# Side-chain replacements in a minibinder against molybdopterin oxidoreductase

The target is molybdopterin oxidoreductase from Hyphomicrobiales.

Target sequence: MMARVIHAIQCIGCPIGCGGEVAVEDGVVAAMTGFTCNKGLAYAAEEVVAPKRMVTTTVRVSGGGLPLLPVVSATPVPKERIFDCLSLLRGVAVEAPVAEGAIIVADALGLGVDFRAARDISLAQ

Starting binder: SPSDNEKEYRKHVKLYDKVAGLMQGDEEDVEEVAEDFIEFLYDEAEFASEDFEDDEEMLMEFLQEQIDNLIEELPPEDQEVFKKEFKKFIKRR

Predicted complex (target, then binder):
Amino acid sequence: MMARVIHAIQCIGCPIGCGGEVAVEDGVVAAMTGFTCNKGLAYAAEEVVAPKRMVTTTVRVSGGGLPLLPVVSATPVPKERIFDCLSLLRGVAVEAPVAEGAIIVADALGLGVDFRAARDISLAQ
Amino acid sequence: SPSDNEKEYRKHVKLYDKVAGLMQGDEEDVEEVAEDFIEFLYDEAEFASEDFEDDEEMLMEFLQEQIDNLIEELPPEDQEVFKKEFKKFIKRR
């Protein structure tokens, strides 16, 4: 017997912002309650079966006090594109100084996801 | 869960800072940093591999490349610690 998992989801697809619960069984939506519109239903279903993750990795830094800059996605990356993003960022190098929040890669792989510097890196002393 | 993602992001930034600290000589617990970081990389990669049919060899190749690229800047003795911990981690999986 596969466990049914209940997820509480708040919709962001309309001004009403309805929320509810999604039951997932065997990776499939089994039931949804509490949503008041089709956008809420679609958003909740996608969230539980099409998971996304914030992605962190590093890029090389030249001329800085540290040789690696941690970078983080500004928004979650679809699960199936994470390796592609890691591969893309492996080939990226930046020059110091770098300010936290600076966009290192814009619109990675056309996903609408920017990767930003996760800290400051000063020039090497 | 958005708030869980934010907490996870901050945890991962701290792990990358620890690796950078090894490069600067500011961090002394190489084995602990290696264990934590390899587990993080594997969890991220394992999560993504559920979407790839017949991808285990590709997953291991990407992990090996990510680790090799990360540790290239470390002292040789620290590189050997990461390689040892990676082999241990893979055997457990």

All structures and binding effects described here are computed, and none comes from a measurement.

## 1. E44→F/E65→N

How does E44→F/E65→N alter the way the binder recognises the target?

Predicted recognition worsens. The replacements remove a negative charge from each of helices 2 and 3. Neither this mutant nor its parent, the starting binder, can be placed reliably on the target, so contacts offer no explanation.

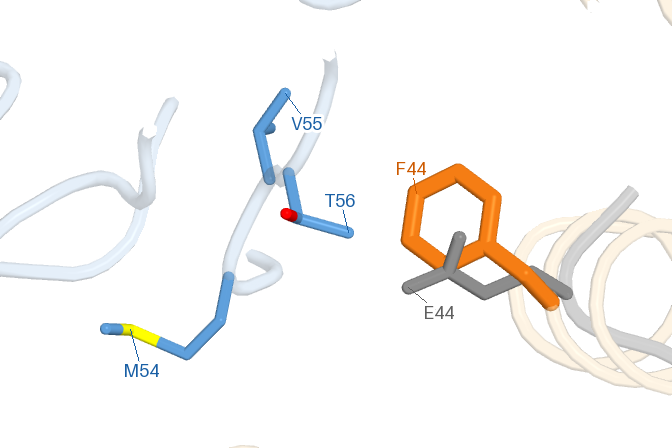
E44→F near target M54, V55 and T56, with the parent overlaid on the mutant's pose; in close-ups, the old side chain is gray, the new one orange and target residues blue. Throughout, dashed lines are the polar contacts of just the one model drawn; the text goes by what most predictions agree on, which may be fewer bonds.

## 2. F47→A

What does F47→A do to the interaction with the target?

It is predicted to loosen the interaction. Binder helix 2 loses an aromatic ring, and perhaps useful packing surface, but the binding geometry remains uncertain.

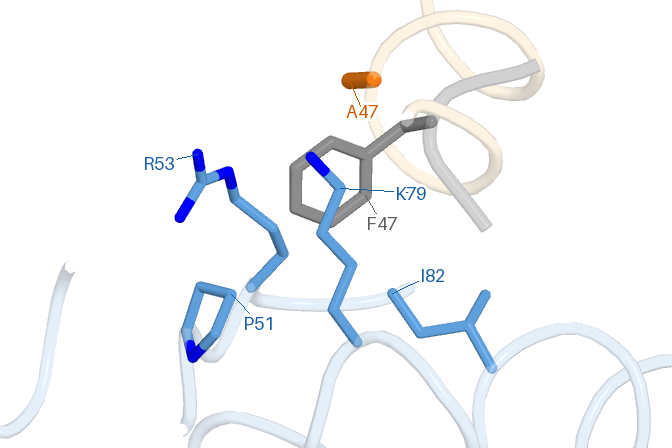
F47→A with target P51, R53, K79 and I82.

## 3. A20→P

Would the A20→P mutant bind more weakly than the parent, or more strongly?

More weakly, the prediction suggests. Proline lacks a backbone hydrogen-bond donor and may distort binder helix 1, though there is no dependable complex in which to check this.

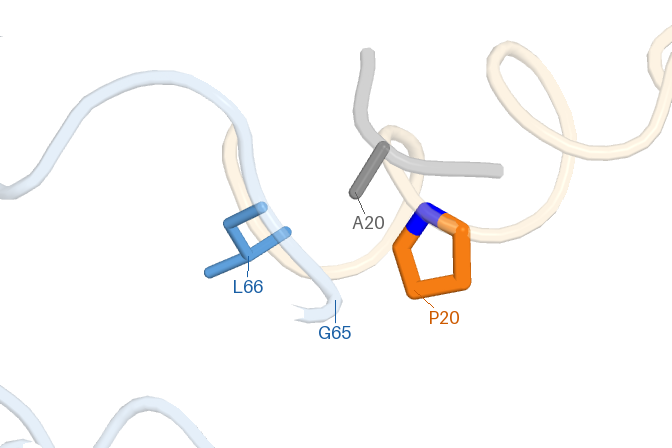
A20→P near target G65 and L66, with the parent overlaid on the mutant's pose.

## 4. F47→S

Is binding impaired by F47→S?

Yes, predicted binding is impaired, and the binder's placement stays unresolved. Serine and alanine both fare worse than phenylalanine, hinting that this helix 2 position needs more than a small side chain.

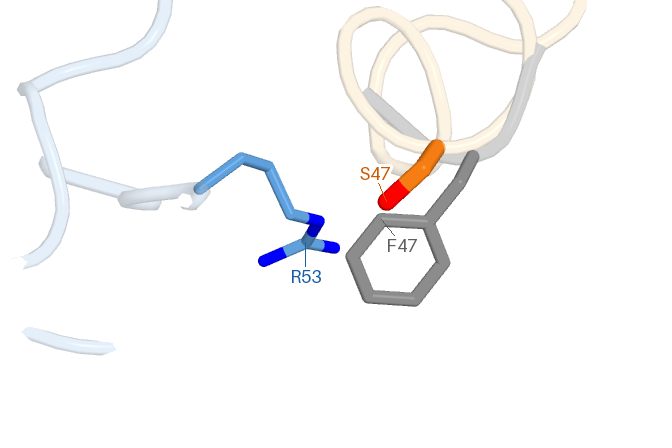
F47→S near target R53, with the parent overlaid on the mutant's pose.

## 5. N5→M

How does N5→M affect recognition of the target?

Predicted recognition is essentially unchanged. The methionine, early in binder helix 1, lies against target M54, whereas the asparagine has no reliable placement. This nonpolar pairing brings no clear advantage and is not kept.

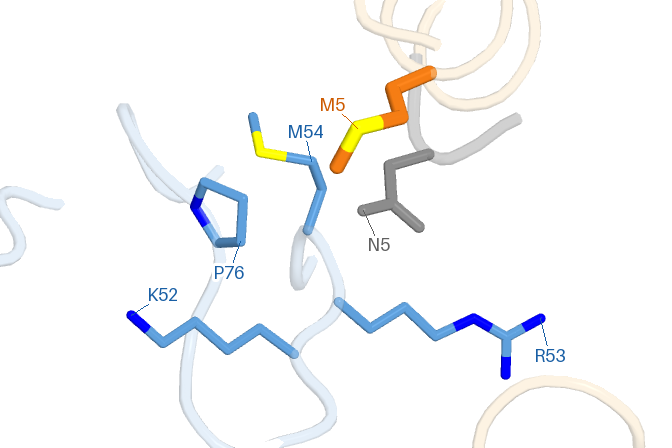
N5→M with target K52, R53, M54 and P76.

## 6. Q24→I

What does Q24→I do to the interaction?

Nothing notable; the modelled interaction holds. Isoleucine in binder helix 1 meets target L66 and P67, chemically suitable partners, yet does no better than glutamine. The starting binder remains the parent.

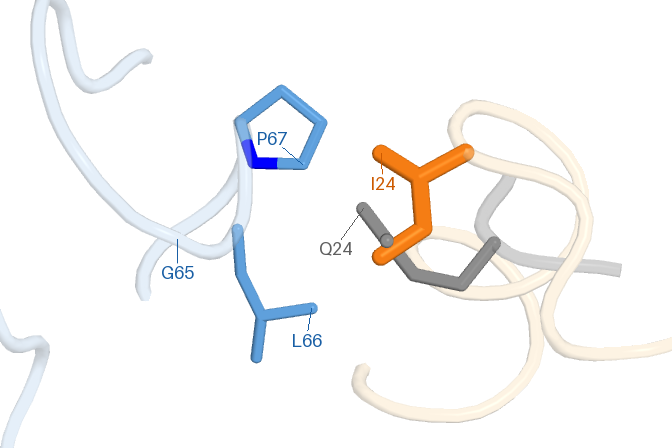
Q24→I with target G65, L66 and P67.

## 7. F47→M/F52→Q

Would F47→M/F52→Q make binding weaker or stronger?

Weaker, by prediction. The binder gives up two aromatic rings, one in helix 2 and one in the following loop. With no trustworthy pose, their effects cannot be traced or separated.

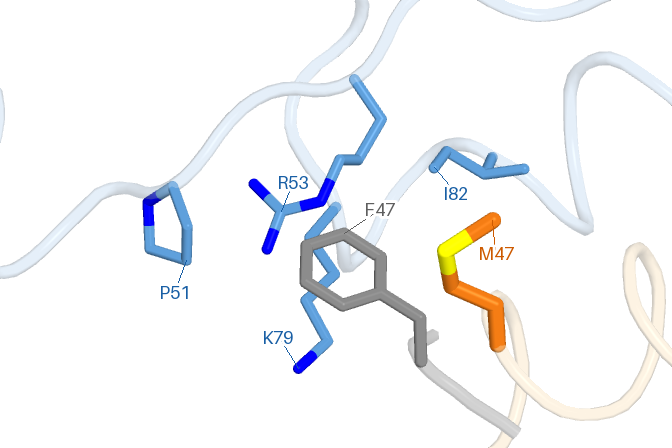
F47→M with target P51, R53, K79 and I82.

## 8. A20→L

Does A20→L impair binding?

Not at all; predicted binding is greatly enhanced. The binder now adopts a defined pose, with L20 reaching from helix 1 to target L66, P70 and R119. Leucine probably covers a largely nonpolar patch that alanine is too short to fill, while suiting a helix better than proline. This mutant becomes the parent.

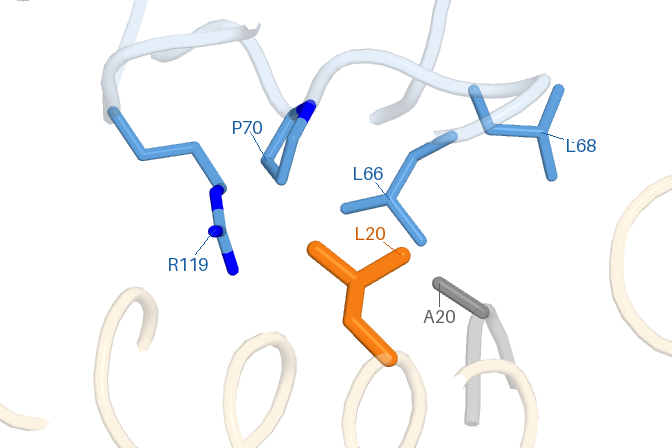
A20→L with target L66, L68, P70 and R119.

## 9. E50→N/E73→I

How does E50→N/E73→I alter recognition?

Recognition is predicted to worsen. In the parent, E50 in helix 2 forms a salt bridge with target K79, and E73 in helix 3 forms one with target R60. The asparagine makes no lasting contact, while the isoleucine retains only the packing against target P67 and L68. Losing either charge pair could account for the decline.

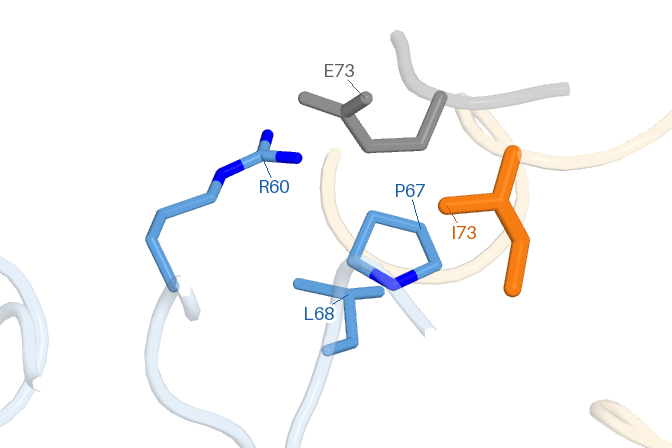
E73→I with target R60, P67 and L68.

## 10. D43→Y/E73→R

What happens to the interaction with D43→Y/E73→R?

The computed interaction loosens sharply, and the pose becomes uncertain. Binder D43, in helix 2, has no consistent target partner in the parent, whereas E73 pairs with target R60. An arginine there could turn attraction into repulsion, although the tyrosine may also contribute.

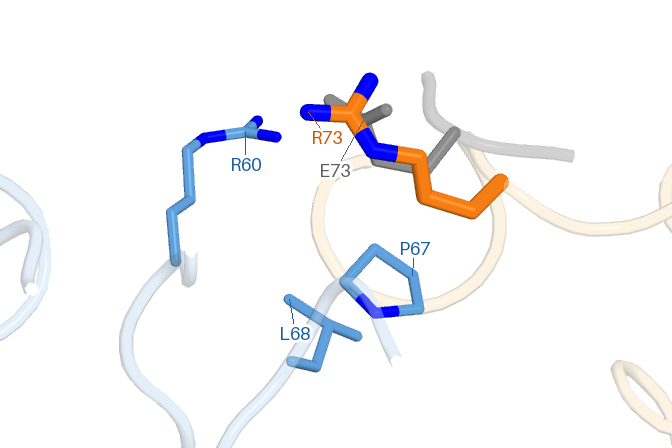
E73→R with target R60, P67 and L68.

## 11. F47→A

With L20 now in the binder, would F47→A weaken binding or strengthen it?

Binding is expected to be much weaker. The parent's F47 rests against target P51, K52, R53, K79 and I82, and cutting it back to alanine leaves no reliable pose. The ring probably anchors helix 2 among nonpolar side chains and the hydrocarbon stems of charged ones.

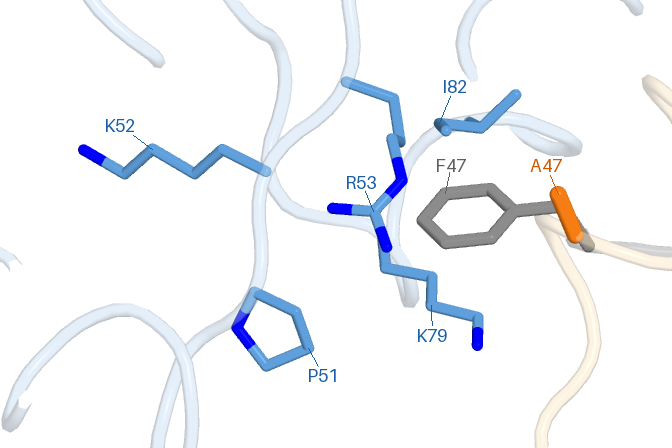
F47→A with target P51, K52, R53, K79 and I82.

## 12. L70→V

Is binding impaired by L70→V?

No, it is predicted to be enhanced. Both leucine and valine at this helix 3 position only graze target L68, so the contacts do not explain the gain. A smaller side chain may let the binder's helices settle more favorably. V70 joins L20 in the parent.

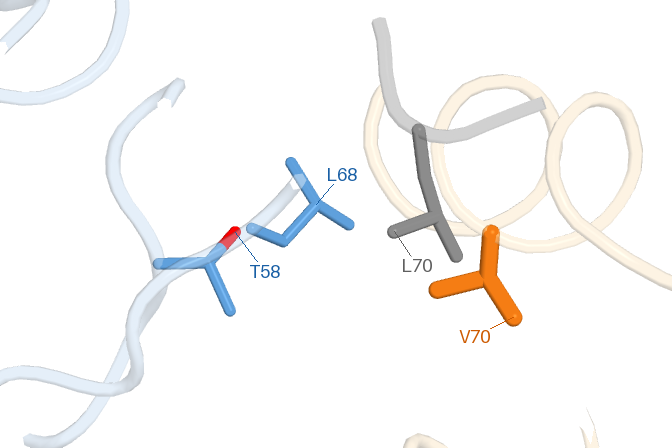
L70→V with target T58 and L68.

## 13. Q24→W/M58→W

How does Q24→W/M58→W change the way the binder recognises the target?

Modelled recognition worsens greatly. Each tryptophan keeps its predecessor's partner: target L66 for position 24 in helix 1, and target F83 for position 58 in helix 3. Elsewhere, binder A45 gains target F83 and binder N5 loses target M54. The added bulk may shift the binder, but neither replacement can be singled out.

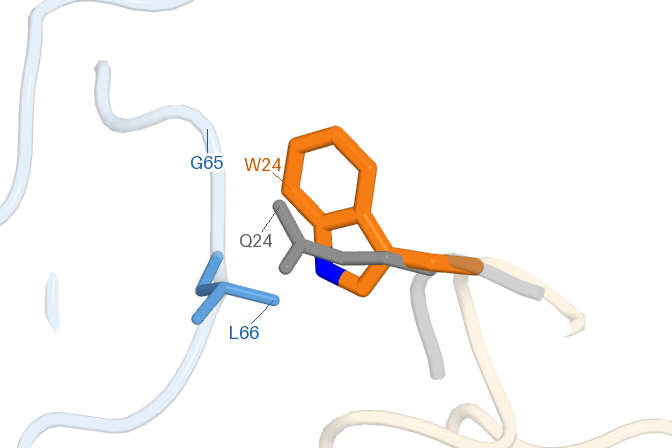
Q24→W with target G65 and L66.

## 14. E50→Y/F62→W

What does E50→Y/F62→W do to the interaction?

It loosens the predicted interaction considerably. Binder Y50 still touches target K79 but cannot form glutamate's salt bridge. In helix 3, F62 contacts target F83 and L86, whereas tryptophan reaches only L86.

Binder E44 also loses its hydrogen bond to the target T56 backbone, and binder E65 its packing against target R90. A new contact between binder F40 and target T56 apparently does not compensate.

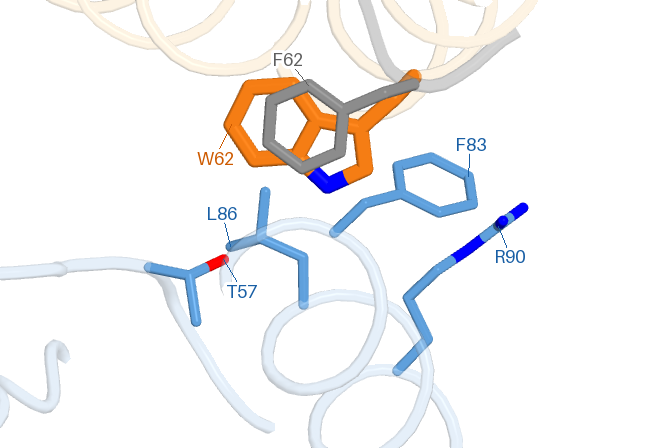
F62→W with target T57, F83, L86 and R90.

## 15. F47→Y

Would the F47→Y mutant bind more weakly than the parent, or more strongly?

Probably neither; the predictions are roughly equal. Tyrosine keeps the contacts with target R53, K79 and I82, losing only P51. Set beside alanine and serine, this suggests that a large aromatic side chain is what matters. The parent retains F47.

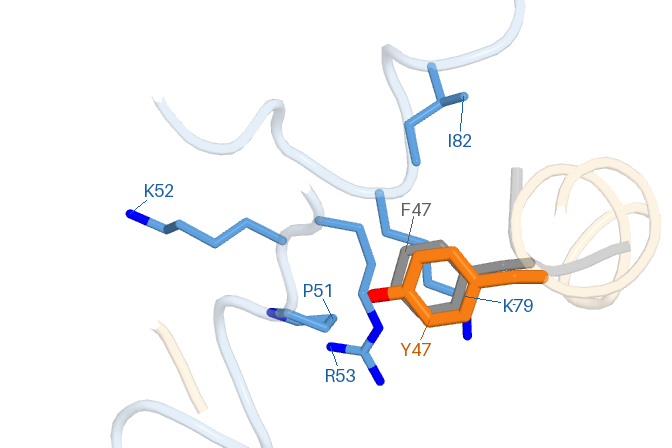
F47→Y with target P51, K52, R53, K79 and I82.

## 16. V70→W

Does V70→W impair binding?

Yes, severely, according to the prediction. The parent's valine just brushes target L68, and with tryptophan no dependable pose remains. Valine outperforms both larger residues tried here, suggesting that this part of helix 3 has little room.

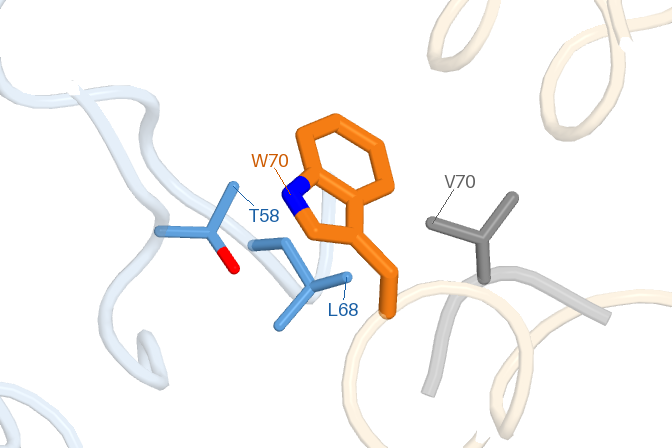
V70→W with target T58 and L68.

## 17. N69→V

How does N69→V alter recognition?

Predicted recognition improves. Asparagine in binder helix 3 only skims target R60 and L68, while valine sits against L68 and R90. Its methyl groups plausibly suit the leucine and the arginine's stem better than an amide does. Binder H12 gains target V72 and binder F40 gains target T56, while binder M23 loses target P67. V69 is carried forward.

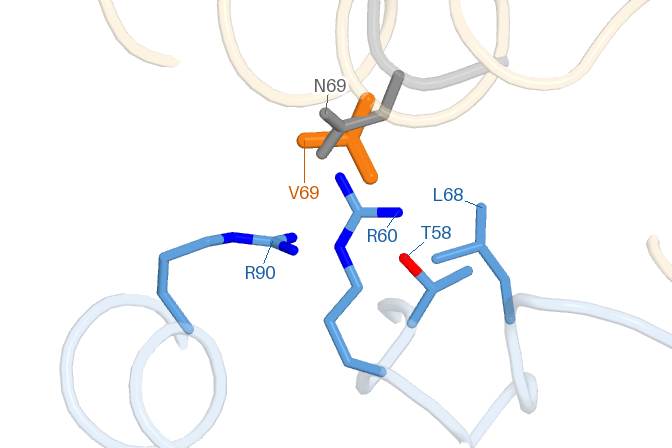
N69→V with target T58, R60, L68 and R90.

## 18. V13→L/E65→K

What does V13→L/E65→K do to the interaction?

It tightens the modelled interaction, and both replacements are kept. In helix 1, leucine preserves valine's contact with target A118 and adds T56. In helix 3, lysine gives up glutamate's salt bridge to target R90 and lies against that arginine despite their like charges.

Binder Y9, M23 and A45 gain target T56, P67 and F83, respectively. Binder E8 and H12 lose target M54, and H12 also loses target V72. Better packing may outweigh an electrostatic cost, but neither replacement is tested alone.

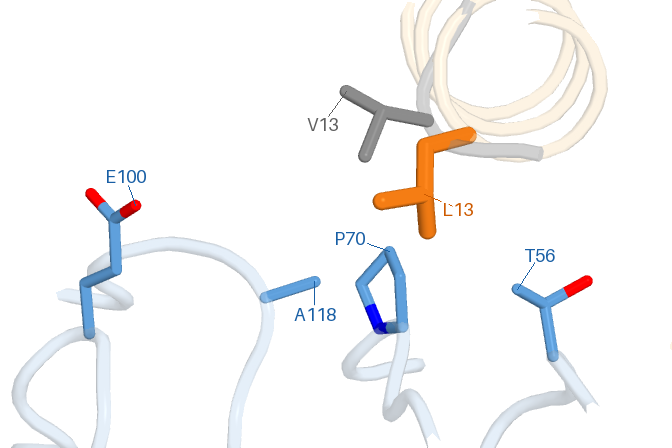
V13→L with target T56, P70, E100 and A118.

## What the target favors

The best design carries V13→L/A20→L/E65→K/N69→V/L70→V. It has a confidently modelled interface and is predicted to bind far better than the starting binder.

Final sequence: SPSDNEKEYRKHLKLYDKVLGLMQGDEEDVEEVAEDFIEFLYDEAEFASEDFEDDEEMLMEFLQKQIDVVIEELPPEDQEVFKKEFKKFIKRR

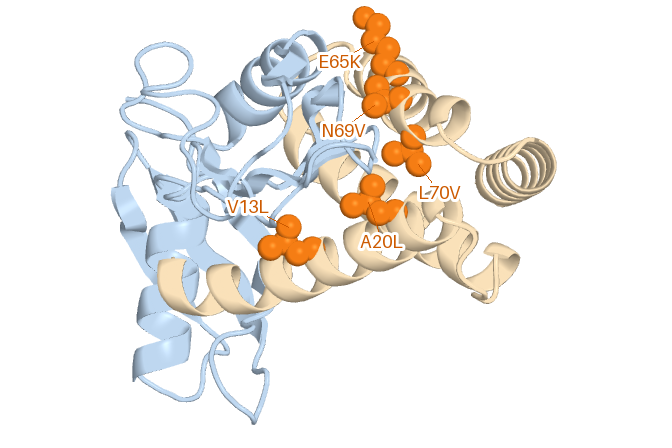
The final complex, with the target pale blue, the binder pale orange and side chains that differ from the start as orange spheres.

The predictions favor medium-sized aliphatic side chains facing target L66, L68 and P70. Binder L20 gives the largest gain, and V69 adds packing against target L68 and R90. Binder Y9, H12, L13 and Y16 gather around target T56, although L13's benefit is seen only together with K65.

Aromatic residues appear to suit the target's helix: phenylalanine or tyrosine at binder position 47 beside target K79 and I82, and binder F62 beside target F83 and L86. Acidic residues complement the surrounding positive charges, with binder E50 and D51 pairing with target K79, binder D17 with target R119, and binder E72 with target R60.

Within the binder, the predictions favor compact valine at position 70 and argue against tryptophan there, proline at 20 and small residues at 47. On the less certain evidence of paired replacements, they also discourage tryptophan at 24, 58 or 62 and removal of the glutamates at 50 and 73.